The starting design is a 118-residue nanobody against the transcription and mRNA export factor ENY2 from Platyhelminthes.

Target sequence: MTAQREEVRRRLNDLLTRTGERDKIRAKVEESLKKSNWEEKMKVCCREYIKEKGVDNVSIDDIIMGVTTAARNAVSKEIKAETLQRLTLFMEKHNIDVE

Starting nanobody: QVQLVESGGGLVQPGGSLRLSCVDSRSSFGVISSNWYRQAPGKERELVAALIFGSRAVYADSVKGRFTISRDNAKNTVYLQMRDLKPEDTAVYYCNLLLPFLSDDDPWGQGTQVTVSS

Here is the predicted structure of the unmutated complex.
């Protein structure tokens, strides 16, 4: 069970890299984020967060943690679901069994 | 695979200046934060400066007023300008980029050594 799952994960990572599919998925996600104006919205949210907390009232580590969590949570469910679907189809194409 | 290359370190006297560079050959879009860390022997790696979405700089208290972080998007390069260097700034300095999707466990680079000594 565990050994089989590790072999599947290793094979998937190798194929994603060798076929260029990892780069294609990354490019698709970046395109979708650009179309959604995600970066500009996050700049506004971060500016307001830092202003509200006051940069002298929180540590740099706390600021980065909060900003990172918010930015990643703002990646839409649709982008995440599309990425998962693309990975699933890729695994089927290359006969990678998740069971 | 992400390759971040740090450079610009060296041996300087107290009160001196250095500018560190971090080149990322891969991407300029969607970077949540460009971060500089340092690690002195026997200590944990600590975050010293961050440039959030390429516009808002934040610093650790220990370097505030002496270090400045900036980015040149045309060169995909992040800089850490260090002034008024002190012996306590002696460390290996590393850069790191935070991205919007879950990060792979990208390995840390070799870093660049900064030594502040008379």
């Amino acid at each position: 069970m565990t050994a089989q799952r590790e072999e599947v994960r290793r094979r998937l990572n190798d194929l994603l890299t060798r076929t260029g599919e990892r780069d294609k998925i990354r490019a698709k996600v970046e395109e979708s984020l650009k179309k959604s104006n995600w970066e500009e919205k996050m700049k506004v949210c971060c500016r307001e967060y830092i202003k509200e907390k006051g940069v002298d009232n929180v540590s740099i580590d706390d600021i980065i943690m909060g900003v990172t969590t918010a930015a990643r949570n703002a990646v839409s469910k649709e982008i995440k679901a599309e990425t998962l679907q693309r990975l699933t189809l890729f695994m089927e194409k290359h006969n990678i069994d998740v069971e | 695979q992400v390759q971040l290359v740090e450079s610009g370190g060296g041996l300087v006297q107290p009160g001196g200046s250095l500018r560190l560079s971090c080149v990322d050959s891969r991407s300029s879009f969607g970077v949540i934060s460009s971060n500089w860390y340092r690690q002195a022997p026997g200590k944990e790696r600590e975050l010293v400066a961050a440039l959030i979405f390429g516009s808002r700089a934040v610093y650790a208290d220990s370097v505030k007023g002496r270090f400045t972080i900036s980015r040149d998007n045309a060169k995909n390069t992040v800089y850490l300008q260090m002034r008024d260097l002190k012996p306590e700034d002696t460390a290996v300095y590393y850069c790191n980029l935070l991205l919007p999707f879950l990060s792979d466990d990208d390995p840390w680079g070799q870093g660049t050594q900064v030594t502040v000594s008379s």

Numbering is sequential along each chain, not by an antibody scheme. All structures and outcomes are computational predictions, not measurements.

The nanobody sits against the target's helices. CDR1 lies along the stretch from target Arg26 to Glu39 and reaches Thr68 and Ala71. CDR2 and framework Leu47 cover a largely nonpolar surface including target Trp38, Cys46, Ile60 and Ile64, while CDR3 meets target Arg26, Val29, Leu33, Trp38 and Arg72. Mutations always refer to the binder.

In trial 1, S33G gives a weaker predicted binder than the starting design. Ser33 in CDR1 only grazes target Ile64, and glycine makes no lasting contact. So small a loss hardly explains the result, although glycine may also loosen the backbone. Ser33 stays.

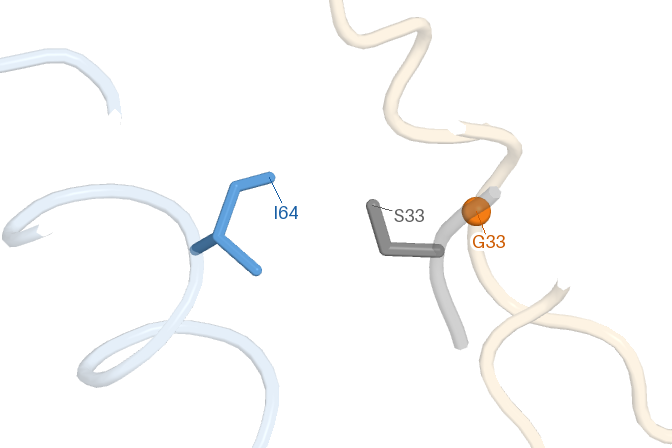
S33G beside target Ile64, with the old side chain gray, the new one orange and target residues blue. In every panel, a dashed line is a polar contact in that particular model; the description keeps to bonds found in a majority of the models.

In trial 2, the binding outlook for I52R is strongly negative. Ile52 in CDR2 rests against target Cys46, Ile64 and Val67, whereas the arginine variant cannot be placed reliably. A long, charged side chain probably suits this nonpolar patch poorly, and Ile52 is retained.

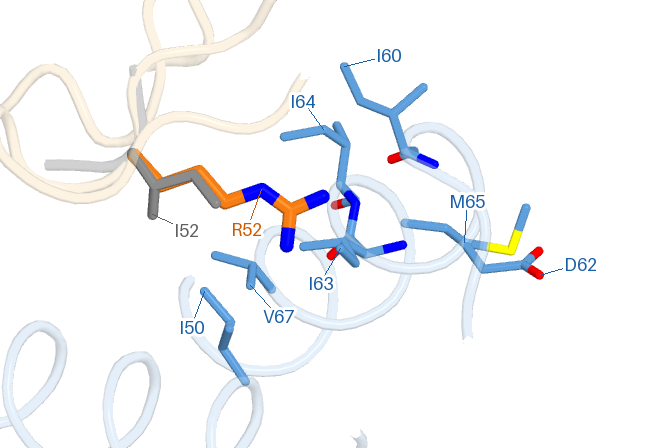
I52R laid onto the earlier pose, with target Ile50, Ile60, Ile63, Ile64 and Val67.

In trial 3, the F29T/S55E variant gains predicted affinity. Phe29 in CDR1 lies against target Glu30, Leu33, Lys34 and Glu39; threonine instead hydrogen-bonds to Glu30 through backbone and side chain. In CDR2, Ser55 has no stable partner, but glutamate contacts target Lys43 and forms a salt bridge with Arg47. Either polar match could account for the gain, and this variant becomes the running best.

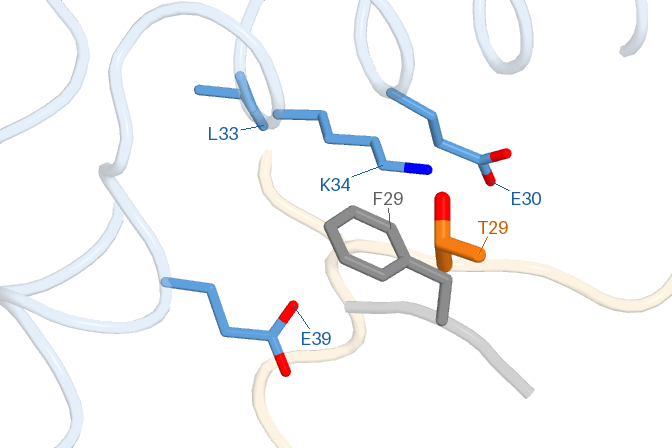
F29T with target Glu30, Leu33, Lys34 and Glu39.

In trial 4, R26K/D106S makes little difference to predicted complex formation. Binder Arg26 forms salt bridges with target Asp23 and Glu30, and lysine keeps only the first. Ser106 in CDR3 gives up the aspartate's bridge to target Arg26. These ion pairs appear dispensable, perhaps because water competes for them. Neither mutation is kept.

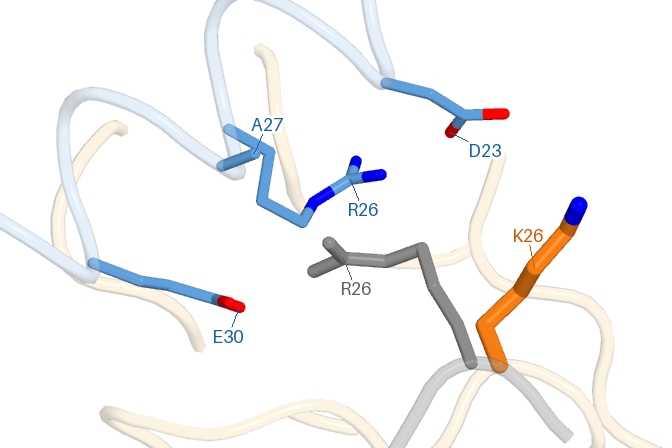
R26K with target Asp23, Arg26, Ala27 and Glu30.

In trial 5, I52L/L102F is predicted to bind about as well as the running best. Leu52 covers the same nonpolar patch as isoleucine. In CDR3, Leu102 touches target Ile25 and makes a backbone hydrogen bond to target Arg26, whereas phenylalanine lies against Thr83. The exchange appears even, and the running best stands.

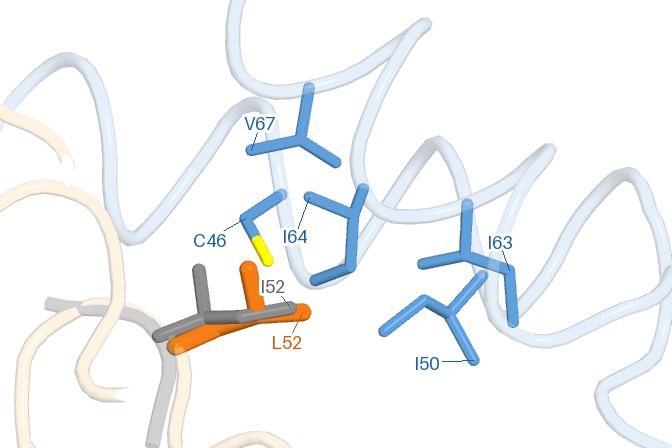
I52L with target Cys46, Ile64 and Val67.

In trial 6, the outlook for E55V/F101T is markedly unfavorable, and no dependable pose emerges. Valine cannot reproduce the salt bridge from Glu55 to target Arg47, and threonine offers much less nonpolar surface than Phe101, which contacts target Val29 and Thr83. Either change could be responsible, and both are dropped.

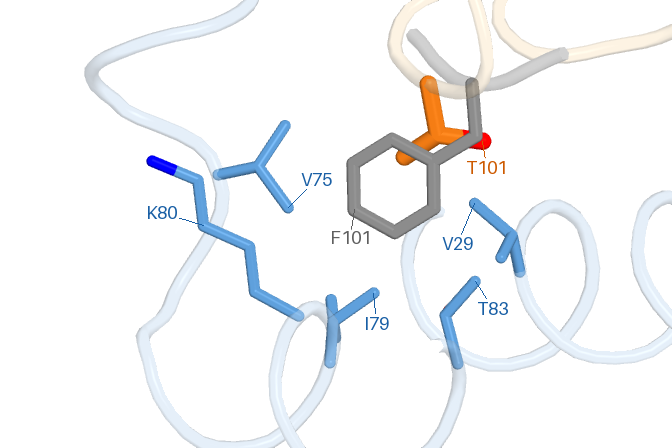
F101T with target Val29, Val75, Ile79, Lys80 and Thr83.

In trial 7, the G30I/R56S variant roughly keeps its predicted affinity. Gly30 merely brushes target Trp38 and Glu39, while isoleucine nestles among Glu30, Leu33, Lys34 and Trp38 and makes a backbone hydrogen bond to Glu30. Ser56 largely surrenders the arginine's contact with target Ile50. A gain and a loss may cancel, and the pair is not adopted.

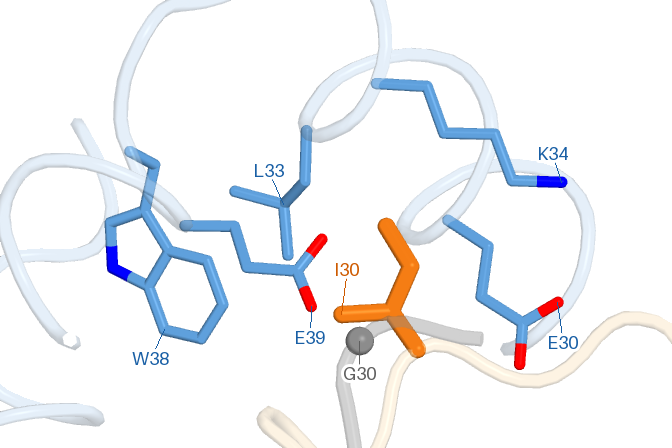
G30I with target Glu30, Leu33, Lys34, Trp38 and Glu39.

In trial 8, G30I/L102F/S103P improves predicted complex formation. Ile30 repeats its contacts from trial 7, and Phe102 spans target Ile25, Thr83 and Leu87, trading leucine's backbone hydrogen bond for broader packing. Pro103 replaces serine's hydrogen bond to target Arg72 with packing against Arg22, Ile25 and Arg26 and a backbone hydrogen bond to Arg22. Binder Asp104 and Asp106 gain salt bridges to target Arg26 and Arg72, respectively. Proline may hold CDR3 in a useful shape, but its effect is not isolated. All three mutations are carried forward.

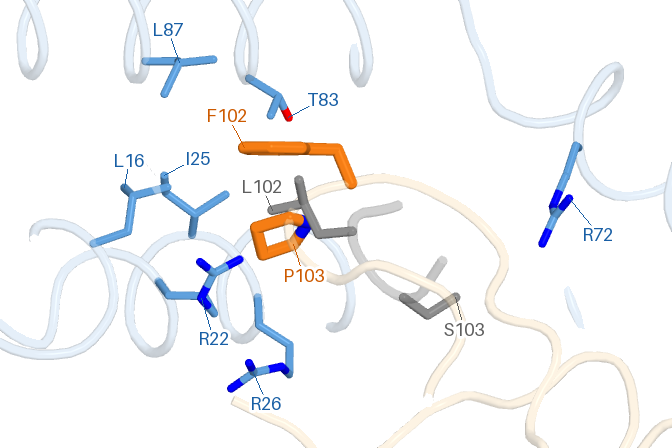
L102F/S103P with target Arg22, Ile25, Arg26, Arg72, Thr83 and Leu87.

In trial 9, T29A/S33R is a much weaker predicted binder than the running best. Thr29, now only lightly touching target Glu30, gives way to an alanine with a backbone hydrogen bond there. Arg33 presses more fully on target Ile64 than serine and hydrogen-bonds to Thr68, but binder Ile32 loses Thr68 and Leu47 loses Ile64. Arginine may crowd its neighbors, although T29A could also contribute. Both are discarded.

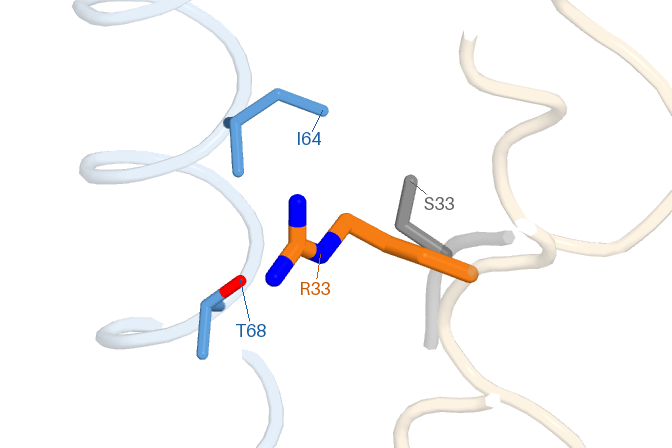
S33R with target Ile64 and Thr68.

In trial 10, the binding outlook for L99W/P100F is sharply negative. Trp99 contacts target Arg26 but lacks leucine's backbone hydrogen bond to Arg72. Pro100 sits on target Leu33 and Trp38; phenylalanine keeps Trp38 and shifts toward Ala71, Arg72 and Val75. Binder Phe101 and Phe102 lose target Lys80 and Leu87, respectively, suggesting that added bulk or the missing proline distorts CDR3. The running best is unchanged.

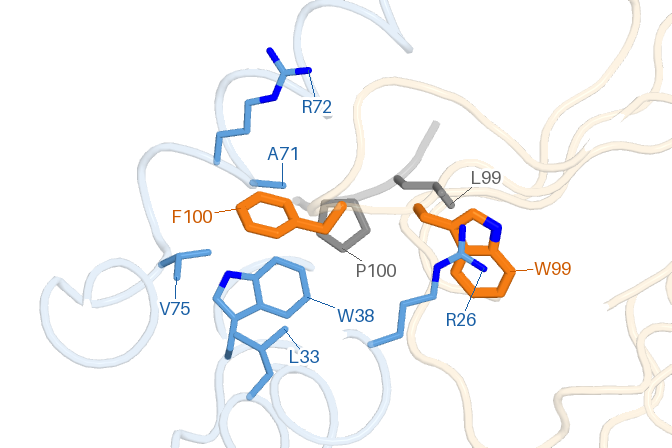
L99W/P100F with target Arg26, Leu33, Trp38, Ala71, Arg72 and Val75.

In trial 11, the N35Y/F53W variant loses substantial predicted affinity, and its placement is uncertain. Asn35 only skims target Ile64, while Phe53 fits against Trp38, Glu39, Met42 and Lys43. Either larger side chain may exceed the available space, and neither is retained.

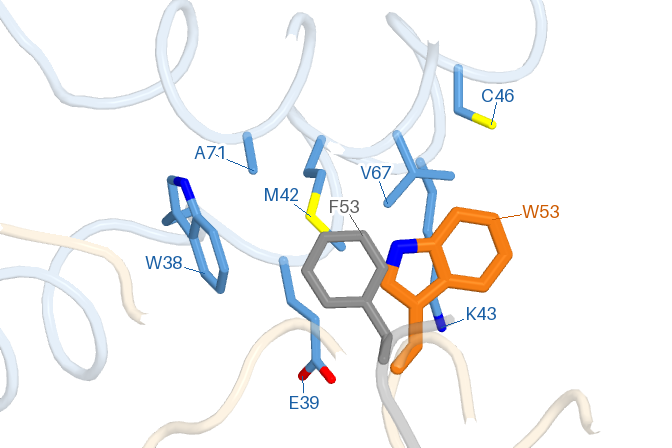
F53W with target Trp38, Glu39, Met42, Lys43 and Cys46.

In trial 12, S28I favors predicted complex formation. Serine lightly touches target Glu30 and Lys34, and isoleucine is similarly peripheral, near target Arg26 and Glu30. However, binder Thr29 gains hydrogen bonds to Glu30 and Lys34, while Ile30 loses its backbone bond to Glu30. The benefit may be indirect, with the branched side chain repositioning CDR1. S28I joins the running best.

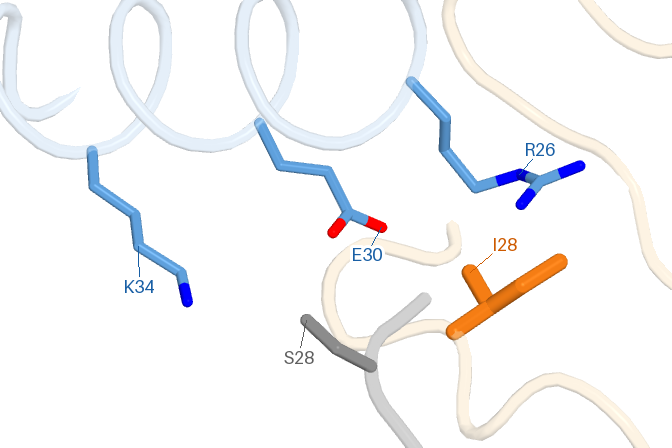
S28I with target Arg26, Glu30 and Lys34.

In trial 13, S33Y is predicted to bind far more weakly than the running best. Like arginine, tyrosine turns serine's glancing contact with target Ile64 into packing and hydrogen-bonds to Thr68. Despite some gains elsewhere, binder Ile32 again loses Thr68, Ile52 loses target Cys46, and binder Arg26 loses its bridge to Asp23. Together with S33G, this suggests that the position needs a side chain, but a small one. Ser33 remains.

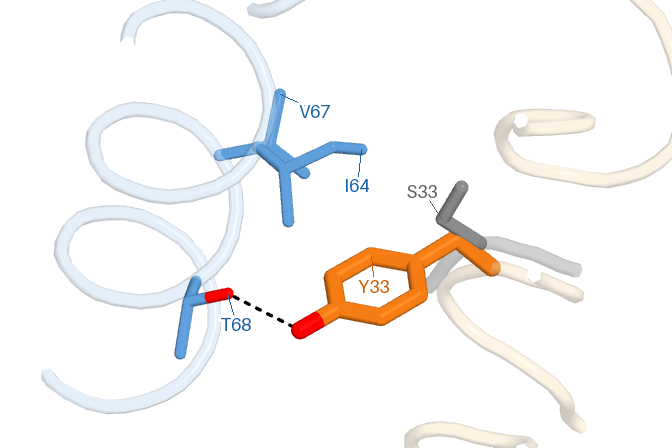
S33Y with target Ile64, Val67 and Thr68.

In trial 14, the outlook for I30Y/I32W/L99D is very unfavorable, with no trustworthy pose. Aromatic rings replace Ile30, beside target Leu33 and Trp38, and Ile32, against Thr68 and Ala71. Aspartate introduces charge where Leu99 bonds to target Arg72 through its backbone. Crowding in CDR1 is plausible, but the effects cannot be separated, and all three are dropped.

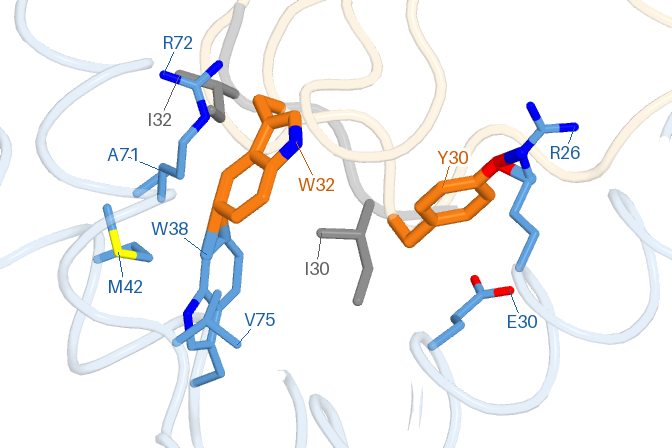
I30Y/I32W with target Glu30, Trp38, Met42, Ala71 and Arg72.

In trial 15, the V58E/F102Y/P103D variant loses predicted affinity. Glu58 keeps valine's contact with target Ile60 and adds Ile63, but brings charge to a nonpolar surface. Tyr102 retains target Ile25 while losing Thr83 and Leu87. Asp103 abandons proline's contacts around target Arg22 and scarcely reaches Arg72. Greater polarity seems to erode CDR3 packing, and the variant is set aside.

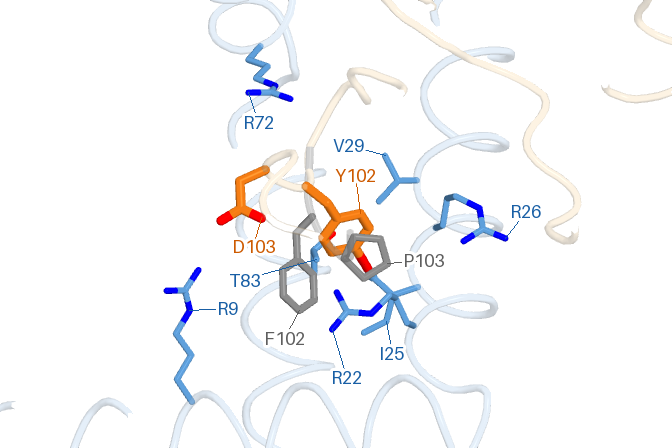
F102Y/P103D with target Arg22, Ile25, Arg26, Arg72 and Thr83.

In trial 16, I28F/D104Y/D106Q impairs predicted complex formation. Phe28 engages target Asp23, Arg26 and Ala27 more closely than isoleucine does, and Tyr104 reaches target Arg9, Leu12 and Leu87, while Gln106 just brushes Arg22. Both aspartates' salt bridges disappear, and binder Phe101 leaves target Val75 and Ile79. The new aromatic contacts apparently do not compensate, and none of the mutations is kept.

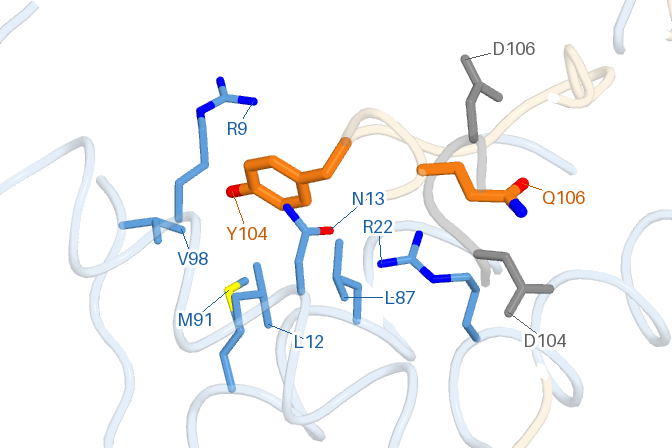
D104Y/D106Q, with the old binder laid onto the new pose, beside target Arg9, Leu12, Arg22 and Leu87.

In trial 17, V58N/F101L is predicted to be about as effective a binder as the running best. Asn58 preserves valine's contact with target Ile60. Phe101 spans target Val29, Val75, Ile79, Lys80 and Thr83, and leucine holds only Val75 and Thr83. A sizable nonpolar side chain may suffice here, even without a ring. The running best stands.

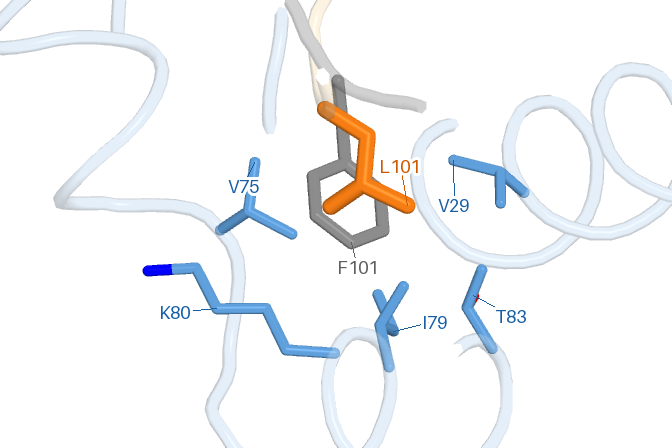
F101L with target Val29, Val75, Ile79, Lys80 and Thr83.

In trial 18, the binding outlook for I52V/L99A is negative. The shorter Val52 keeps target Cys46 but loses Ile64. Ala99 preserves the backbone hydrogen bond to target Arg72, yet binder Phe101 loses Val75 and Ile79, and Phe102 loses Ile25. Underfilling at position 52 or reduced support for CDR3 could explain this, and both mutations are discarded.

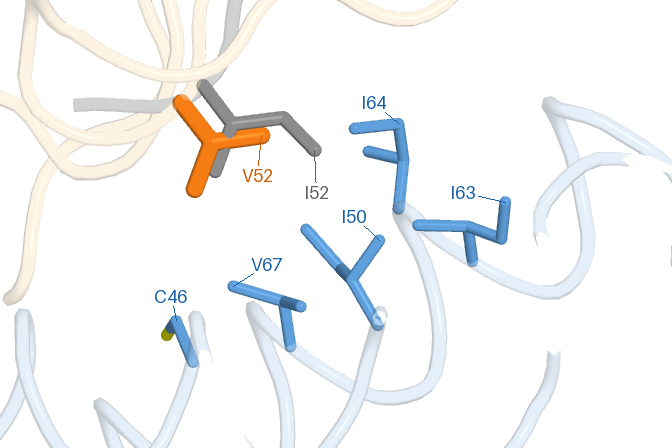
I52V with target Cys46, Ile50, Ile63, Ile64 and Val67.

The best design overall comes from trial 12 and carries S28I/F29T/G30I/S55E/L102F/S103P. It is predicted to bind far better than the start, with a confidently modelled interface.

Final nanobody: QVQLVESGGGLVQPGGSLRLSCVDSRSITIVISSNWYRQAPGKERELVAALIFGERAVYADSVKGRFTISRDNAKNTVYLQMRDLKPEDTAVYYCNLLLPFFPDDDPWGQGTQVTVSS

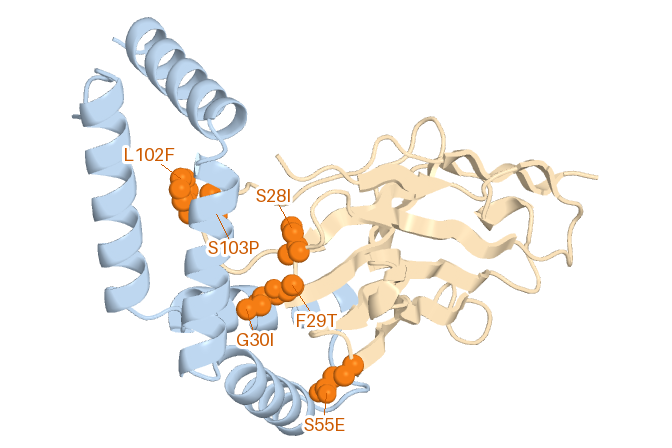
The final complex, with the target pale blue, the binder pale orange and side chains that differ from the start as orange spheres.

Against this target, the predictions favor closely fitted nonpolar side chains bordered by polar partners. In CDR1, Ile30 covers target Leu33 and Trp38, Ile32 meets Thr68 and Ala71, and Thr29 hydrogen-bonds to Glu30 and Lys34, apparently helped by binder Ile28. In CDR2, isoleucine or leucine at position 52 suits target Cys46 and Ile64, Phe53 lies against Trp38 and Met42, and an acidic residue at 55 complements Arg47. In CDR3, the favored arrangement is Leu99 and Pro100, then phenylalanine or leucine at 101, then Phe102 and Pro103, together covering a surface from target Ile25 to Leu87. Binder Asp104 and Asp106 pair with target arginines.

The predictions argue against arginine at binder position 52 and against either glycine or bulk at 33. Larger aromatics at 30, 32, 35, 53, 99 and 100, and more polar residues at 101 to 103, are also suspect, although these are tested only in combinations. Additional contacts are not in themselves favored, particularly when neighboring residues lose theirs.